# Tuning a nanobody against an Uruburuella N-acetyltransferase

The starting design is a nanobody of 125 residues, modelled against an N-acetyltransferase from Uruburuella. Its CDR2 lies against a target helix, while CDR3 reaches from that helix to the target's N-terminal strand.

Target sequence: MRNIQHQPEQHRFALMKDDEEIGYIEYRQNNGGWEITETRIMPDFRGQSLARLLVDHVISEADRQGLAISASCDYAEEVLARSGRG

Starting nanobody: QVQLQESGGGLVQPGGSLRLSCAASGLTSRNSIMGWFRQAPGKEREFVAMIVWFGGGTDYADSVKGRFTISRDNGKNTVYLQMDSLKPEDTAVYYCAASDELSEYYSEPESYDSWGQGTQVTVSS

Co-folded model of the target and the binder:
């Protein structure tokens, strides 16, 4: 089973394969939203658009909560720019 | 209301390829997702692949990783599942599914609100 767990006390989203974490996003809370600071997929799972899926999920959750979203990590910043989401 | 219609199933030899299509109408959310599930006789419906409609993020079941590719044609509101290196174990009814929201549990059938009728894929000598 794959899922994405939000770990709000740790400011983190974890992509899980069963009980194994295979990727994550870290973020910082700021005025009215989240700033993505790091996006990582474990080497064995790269090349499968999982990093994009993680960013998509964080965007979806921020939208659901009415939160602004931004990024300081290169990957997430590029994704936000392409999606028209800043 | 999302409506889904699968096509492209059939009989193929081991090692062969098929491309499934799912025509969708009514997807309205930027966070909509589409997925493919399959069900072999006597088994529960299992996750195959998913794509975030607007964002393009994807995931795959381990059993199909490297052999199957999910994709979307923006101009046709259609999702595809390219299935290569097919094995007898891939024999199943394949279902297209959709949800208006990317769920935390996107690999579970319960996270999808709309389903197609299914298309049979048979991999046999």
């Amino acid at each position: 089973m794959r899922n994405i767990q939000h770990q709000p006390e740790q400011h983190r989203f974890a992509l899980m394969k069963d009980d194994e974490e295979i990727g994550y996003i870290e973020y910082r809370q700021n005025n009215g939203g989240w700033e993505i600071t790091e996006t990582r997929i474990m080497p064995d799972f790269r090349g499968q658009s999982l990093a994009r899926l993680l960013v998509d999920h964080v965007i979806s959750e921020a939208d659901r909560q009415g939160l602004a979203i931004s990024a300081s990590c290169d990957y997430a910043e590029e994704v936000l720019a392409r999606s028209g989401r800043g | 209301q999302v409506q889904l219609q699968e096509s492209g199933g059939g009989l193929v030899q081991p090692g062969g390829s098929l491309r499934l299509s799912c025509a969708a109408s009514g997807l309205t959310s930027r966070n909509s997702i589409m997925g493919w599930f399959r069900q072999a006789p006597g088994k529960e419906r299992e996750f195959v692949a998913m794509i975030v409609w607007f964002g393009g993020g994807t995931d795959y079941a381990d059993s199909v990783k490297g052999r199957f590719t999910i994709s979307r044609d923006n101009g046709k509101n259609t999702v595809y599942l390219q299935m290569d290196s097919l094995k007898p174990e891939d024999t199943a009814v394949y279902y297209c599914a959709a949800s208006d929201e990317l769920s935390e549990y996107y690999s579970e059938p319960e996270s999808y609100d709309s389903w197609g009728q299914g298309t049979q894929v048979t991999v046999s000598s």

Numbering is sequential along each chain, with no antibody scheme. On the helix, binder Met50 and Val52 rest against target Leu53 and Asp56. On the strand, binder Glu104 pairs backbone to backbone with target Ile4, and binder Asp59 and Asp62 form salt bridges with target Arg2.

All structures and outcomes here come from computation, not from measurements of affinity. Each design mutates the best nanobody so far, called the incumbent.

## 1. Arg30Tyr

Arg30Tyr, in CDR1, performs about the same as the starting design. The arginine hydrogen-bonds to the backbone of target Ser83 but also sits near the positive charge of target Arg85. Losing a bond and relieving a repulsion may cancel out, although the variant's pose is too uncertain to tell. Arg30 stays.

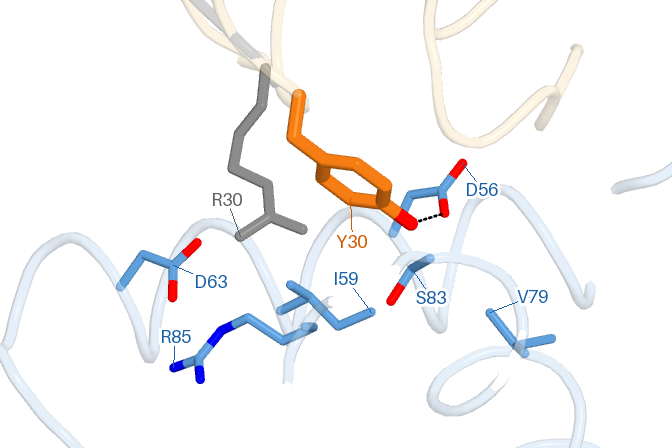
Arg30Tyr, with the old side chain in gray, the new one in orange, and target residues including Ser83 and Arg85 in blue. These views use one predicted model apiece and draw its polar contacts as dashes; some don't hold up in repeat predictions, and the text doesn't count them.

## 2. Thr58Ala

Thr58Ala, in CDR2, outperforms the start in silico and becomes the incumbent. Threonine's hydrogen bond to the backbone of target Gln48 disappears, and alanine only grazes target Ser49, Leu50 and Leu53. Binder Asp59 also loses its packing against target Leu53. These losses do not explain the gain; perhaps a smaller side chain fits more easily beside the helix.

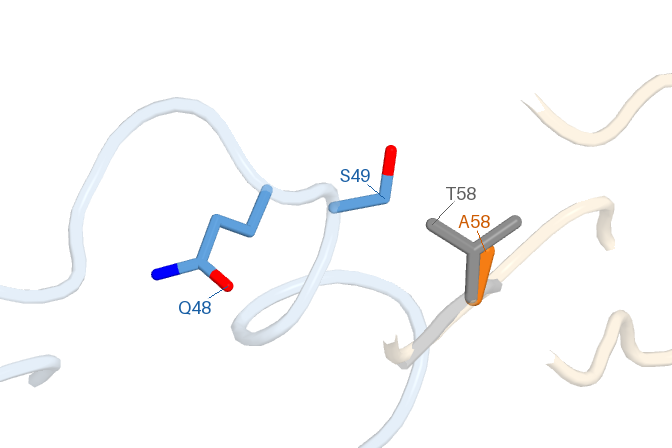
Thr58Ala beside target Gln48 and Ser49.

## 3. Tyr105Ser

Tyr105Ser, in CDR3, makes little difference and is not kept. Tyrosine lies against target Met1 and Asn3, whereas serine just brushes target Arg2 and Asn3. The ring's packing appears dispensable.

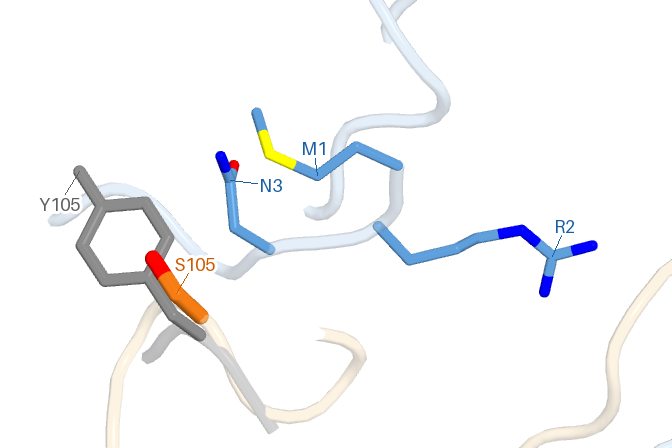
Tyr105Ser with target Met1, Arg2 and Asn3.

## 4. Phe54Ile, Gly56Ser and Ser107Pro

Together, Phe54Ile, Gly56Ser and Ser107Pro have a strongly negative predicted effect. In the incumbent's CDR2, Phe54 packs against target Ile59 and Gly56 skims the helix; in CDR3, Ser107 hydrogen-bonds to the backbone of target Arg2. Proline cannot donate that bond, but the variant has no reliable pose, and any of the mutations could be responsible.

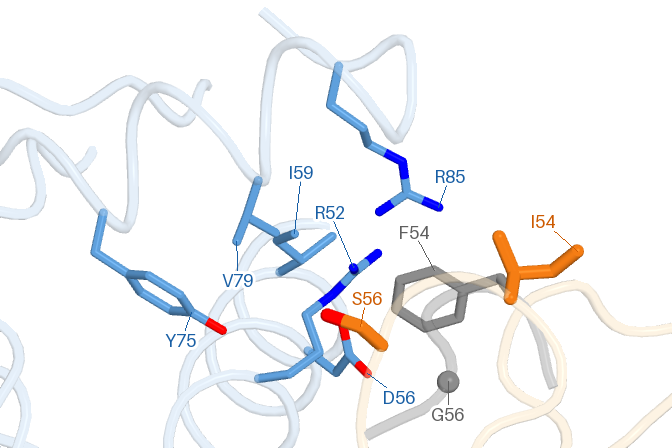
Phe54Ile and Gly56Ser laid onto the incumbent's pose, near target Arg52, Asp56 and Ile59.

## 5. Met50Tyr

Met50Tyr, in CDR2, underperforms badly in silico. The flexible methionine makes a hydrophobic contact with target Leu53, and with tyrosine the nanobody cannot be placed confidently. A rigid ring with a polar tip probably fits this space poorly.

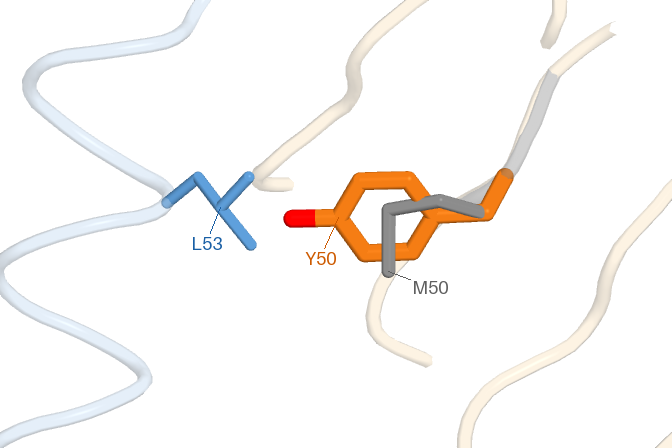
Met50Tyr overlaid on the incumbent's pose beside target Leu53.

## 6. Gly57Ser, Glu101Ile and Glu108Pro

Combining Gly57Ser in CDR2 with Glu101Ile and Glu108Pro in CDR3 puts the design far behind the incumbent. Beforehand, the backbone of binder Gly57 hydrogen-bonds to target Asp56, binder Glu101 forms a salt bridge with target Arg64, and binder Glu108 leans on target Met1. Isoleucine cannot preserve the salt bridge, though the uncertain new pose and simultaneous changes leave the cause open.

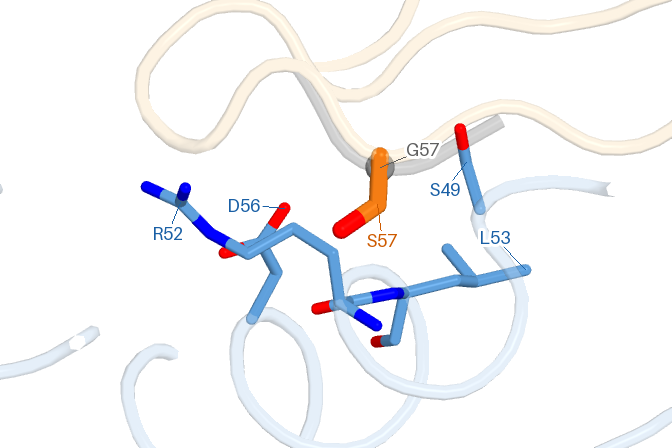
Gly57Ser on the incumbent's pose, with target Arg52, Leu53 and Asp56.

## 7. Arg30Tyr, Val52Tyr and Asp59Val

For Arg30Tyr, Val52Tyr and Asp59Val, the predicted effect is sharply negative, and no dependable pose emerges. Arg30Tyr alone is neutral in design 1, so suspicion falls on the CDR2 pair. Tyrosine may crowd the spot where binder Val52 meets target Asp56, while replacing binder Asp59 removes the charge that pairs with target Arg2.

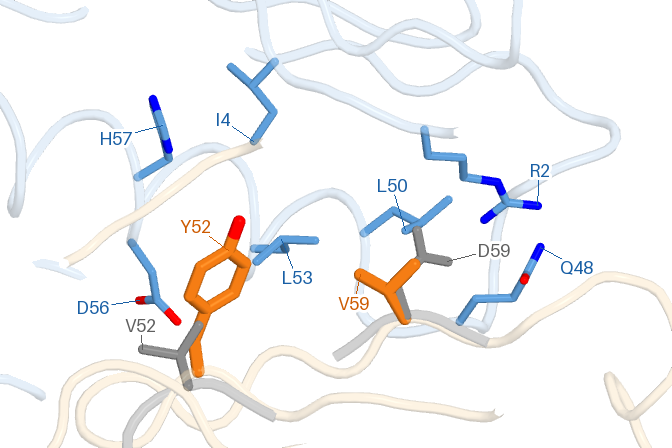
Val52Tyr and Asp59Val laid onto the incumbent's pose, near target Arg2, Leu50 and Asp56.

## 8. Asn31Tyr, Ser103Asn and Tyr106Val

The design with Asn31Tyr, Ser103Asn and Tyr106Val underperforms by a wide margin in silico. In the incumbent, CDR1's Asn31 rests on target Ser60, CDR3's Ser103 grazes target His57, and its Tyr106 spans target Arg2, Ile4 and Leu53. Valine is probably too short to bridge strand and helix, but the new pose is unresolved and that mutation is not tested alone.

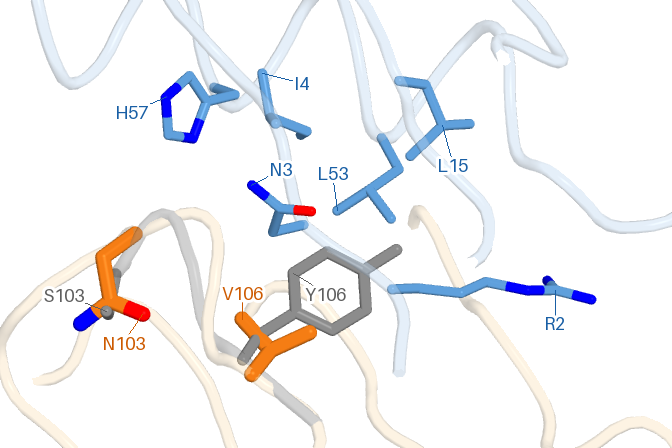
Tyr106Val and Ser103Asn on the incumbent's pose, with target Arg2, Ile4, Leu53 and His57.

## 9. Glu108Met

Glu108Met, in CDR3, comes out level with the incumbent and is set aside. Methionine contacts target Met1 as glutamate does, and binder Tyr106 picks up packing against target Asn3. The negative charge seems unnecessary here.

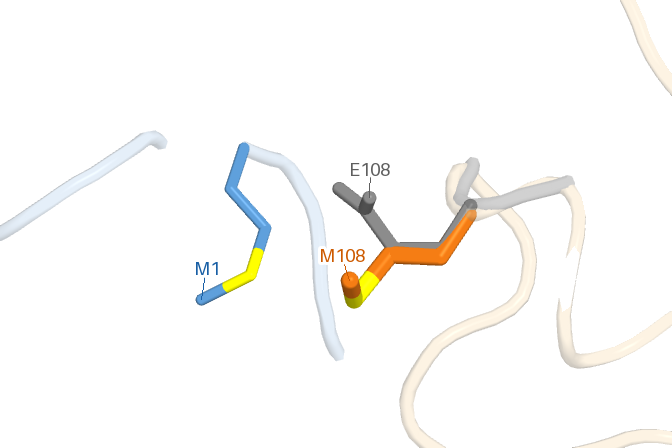
Glu108Met next to target Met1.

## 10. Tyr105Asp

Tyr105Asp has a large negative predicted effect. Tyrosine's packing against target Met1 and Asn3 gives way to an uncertain pose. Since serine is tolerated here, losing the ring is an unlikely explanation. Aspartate itself may be the trouble, perhaps because it adds charge to an already acidic CDR3.

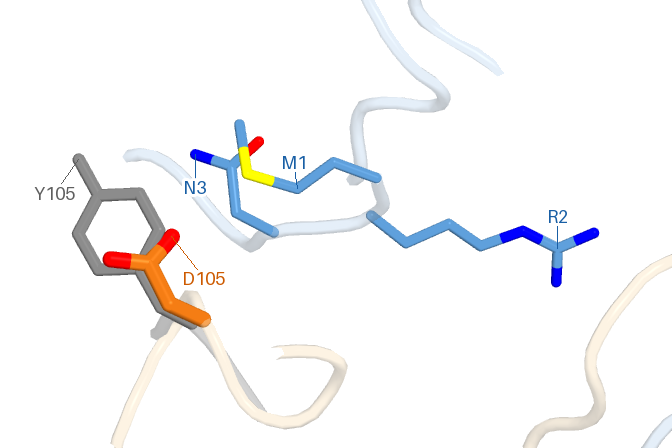
Tyr105Asp overlaid on the incumbent's pose, beside target Met1, Arg2 and Asn3.

## 11. Asn31Leu

With Asn31Leu, the prediction hardly moves, and the incumbent stands. Asparagine's contact with target Ser60 is lost, and leucine finds no lasting partner. Binder Arg30 also no longer sits close to target Arg85, so reduced repulsion may offset the loss.

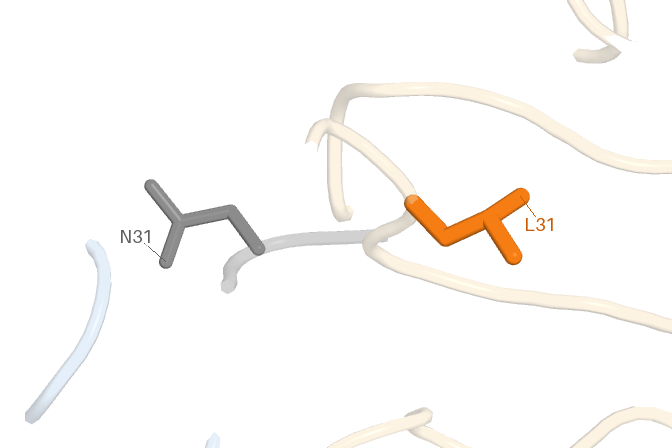
Asn31Leu, with the incumbent laid onto the variant's pose.

## 12. Ser103Thr

Ser103Thr is essentially neutral and is not carried forward. Either side chain only brushes target His57. Neighbouring binder Glu104 gains a hydrogen bond and packing with target Asn3, without evident benefit.

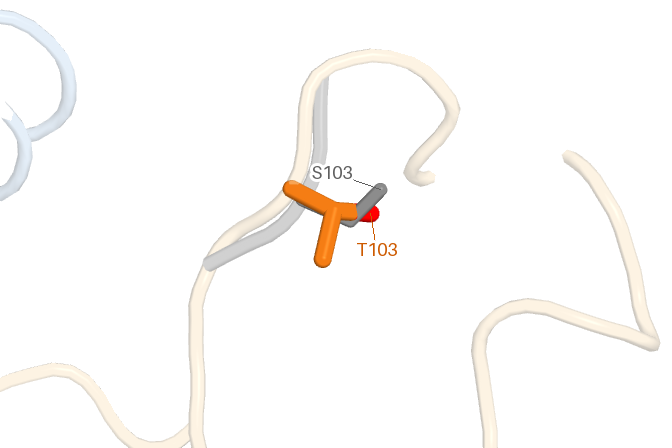
Close-up of Ser103Thr.

## 13. Asn31Lys, Val52Ile and Tyr106Glu

Asn31Lys, Val52Ile and Tyr106Glu together fall far short of the incumbent in silico, with no trustworthy pose. The first two alter residues that sit against target Ser60 and Asp56. The third puts a carboxylate where a ring covers the hydrophobic target residues Ile4 and Leu53. That looks costly, although its share of the loss is unknown.

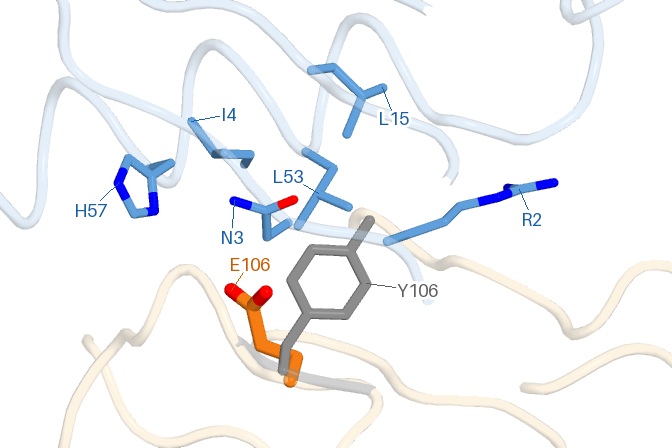
Tyr106Glu on the incumbent's pose, near target Ile4, Leu15 and Leu53.

## 14. Ser103Arg

The predicted effect of Ser103Arg is positive, and it joins Thr58Ala in the incumbent. Like serine, arginine makes only glancing contact with target His57. Elsewhere, the backbone of binder Tyr60 gains a hydrogen bond to target Arg2, binder Glu104 engages target Asn3, and binder Leu102 leaves target Asp56. The benefit is probably indirect. Threonine brings the same contacts with target Asn3 without improving anything, so those alone do not explain it.

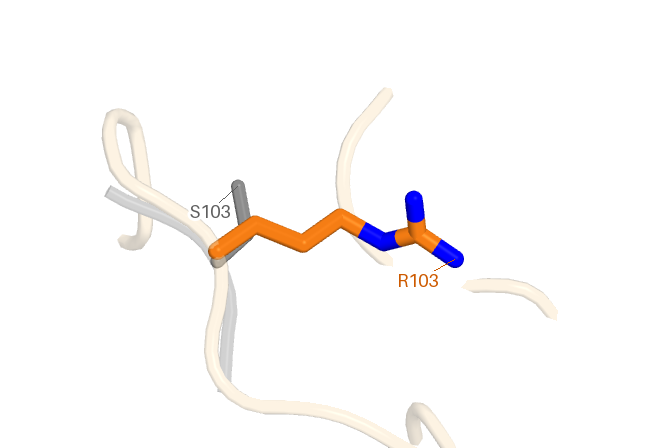
Close-up of Ser103Arg.

## 15. Leu102Asn, Glu104Ser and Pro109Ala

With Leu102Asn, Glu104Ser and Pro109Ala in CDR3, the design outperforms the incumbent in silico, and all three are kept. Where leucine simply packs against target His57, binder Asn102 hydrogen-bonds to it through backbone and side chain, and packs against both it and target Ser60.

Binder Ser104 gives up glutamate's packing and its bond to target Asn3, but keeps the backbone pairing with target Ile4 and adds a side-chain hydrogen bond to that backbone. Binder position 109 has no steady contact before or after. In CDR2, Ala58 now pairs with the backbone of target Ser49. Better-matched polar groups plausibly help, though the gain belongs to the set.

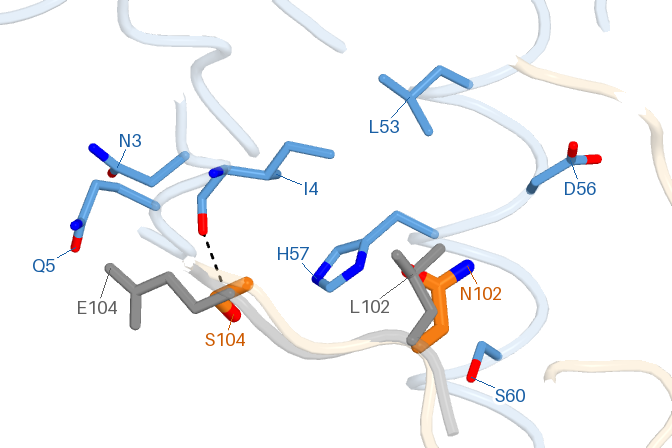
Glu104Ser and Leu102Asn with target Asn3, Ile4, His57 and Ser60.

## 16. Asn102Ser

Asn102Ser underperforms the new incumbent in silico. Serine still hydrogen-bonds to target His57, but loses the backbone bond and the packing against target His57 and Ser60. A new contact between binder Phe54 and target Ser83 does not compensate. Asparagine's longer reach seems to matter, and it stays.

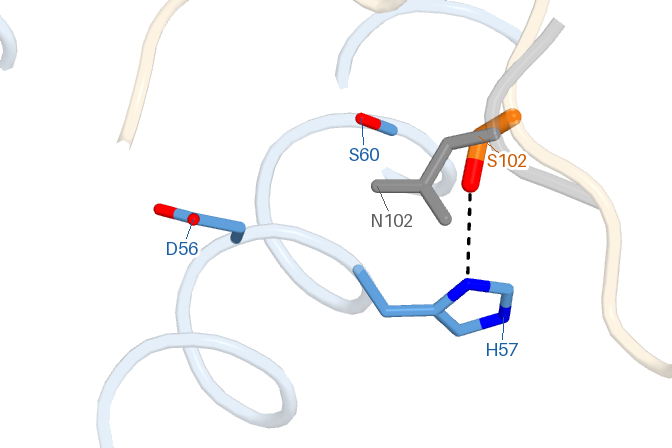
Asn102Ser beside target Asp56, His57 and Ser60.

## 17. Ser104Phe

For Ser104Phe, the predicted effect is negative. Phenylalanine keeps the backbone pairing and packs against target Ile4, Phe13, His57 and Glu61, but lacks serine's hydrogen-bonding hydroxyl. Although some contacts form elsewhere, backbone bonds vanish between binder Ala58 and target Ser49, and between binder Asn102 and target His57. The ring may gain its packing by nudging the nanobody out of a better position.

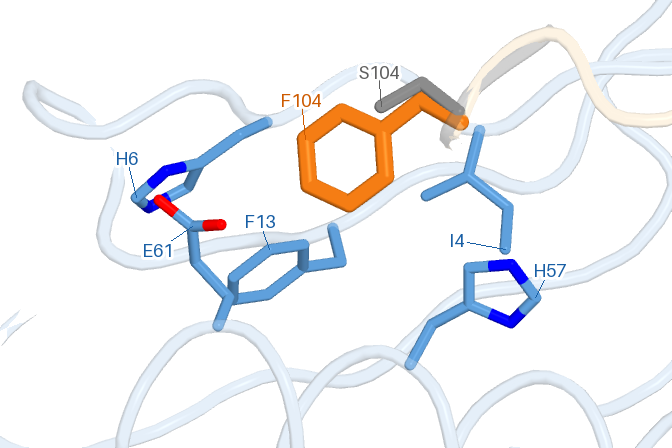
Ser104Phe among target Ile4, Phe13, His57 and Glu61.

## 18. Ala58Trp, Asn102Lys and Ser104Lys

Ala58Trp, Asn102Lys and Ser104Lys produce a steep drop in silico. The incumbent's compact residues hydrogen-bond to target Ser49, His57 and Ile4, respectively, while the variant has no convincing pose. Added bulk could be to blame, as could two new positive charges flanking binder Arg103.

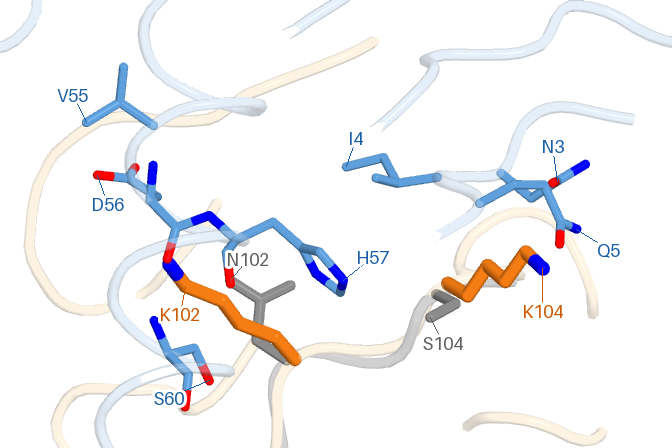
Ser104Lys and Asn102Lys laid onto the incumbent's pose, near target Ile4, His57 and Ser60.

## 19. Arg103Leu, Ser104Ile and Tyr106Lys

The combination of Arg103Leu, Ser104Ile and Tyr106Lys underperforms heavily in silico. It removes the arginine near target His57, the hydroxyl bonded to target Ile4, and the ring lying across target Arg2, Asn3, Ile4, Leu15 and Leu53. Lysine seems ill suited to that partly hydrophobic patch, but the pose is uncertain and the effects cannot be separated.

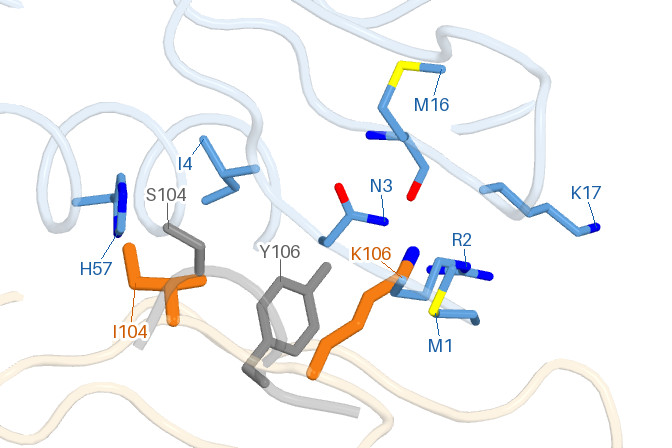
Tyr106Lys and Ser104Ile on the incumbent's pose, with target Arg2, Asn3 and Ile4.

## What this target wants from a binder

Design 15 is the best overall, carrying Thr58Ala, Leu102Asn, Ser103Arg, Glu104Ser and Pro109Ala. It far outperforms the start in silico, and its interface is predicted with moderate confidence.

Final nanobody: QVQLQESGGGLVQPGGSLRLSCAASGLTSRNSIMGWFRQAPGKEREFVAMIVWFGGGADYADSVKGRFTISRDNGKNTVYLQMDSLKPEDTAVYYCAASDENRSYYSEAESYDSWGQGTQVTVSS

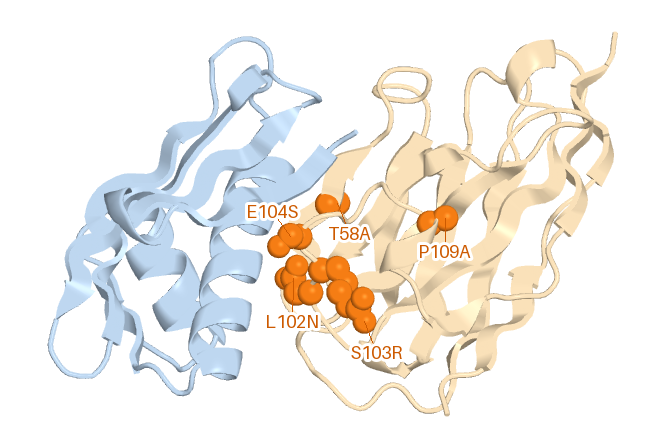
The final complex, with the target in pale blue, the binder in pale orange, and side chains that differ from the start as orange spheres.

The predictions favor a binder that holds the target's strand and helix together. Along the strand, that means a small hydrogen-bonding serine at binder position 104 against the backbone of target Ile4, and an aromatic Tyr106 reaching across to target Leu53. The best model also keeps acidic binder residues 59 and 62 facing target Arg2, with the latter reaching target Lys17 too.

Along the helix, the predictions favor a flexible, hydrophobic Met50, a small Ala58 and the amide of Asn102, which meet target Leu53, Ser49 and His57, respectively. Binder Val52 and the backbones of Gly55 and Gly57 complete this face, and Arg103 appears to help indirectly.

Binder positions 30, 31, 105 and 108 tolerate some change. The substitutions to avoid, on the evidence of single mutations, are tyrosine at 50 and aspartate at 105, followed by serine at 102 and phenylalanine at 104. Every design that replaces Tyr106 also fares far worse, though always alongside other mutations. At the heart of this interface, the predictions reward well-placed hydrogen bonds over added bulk.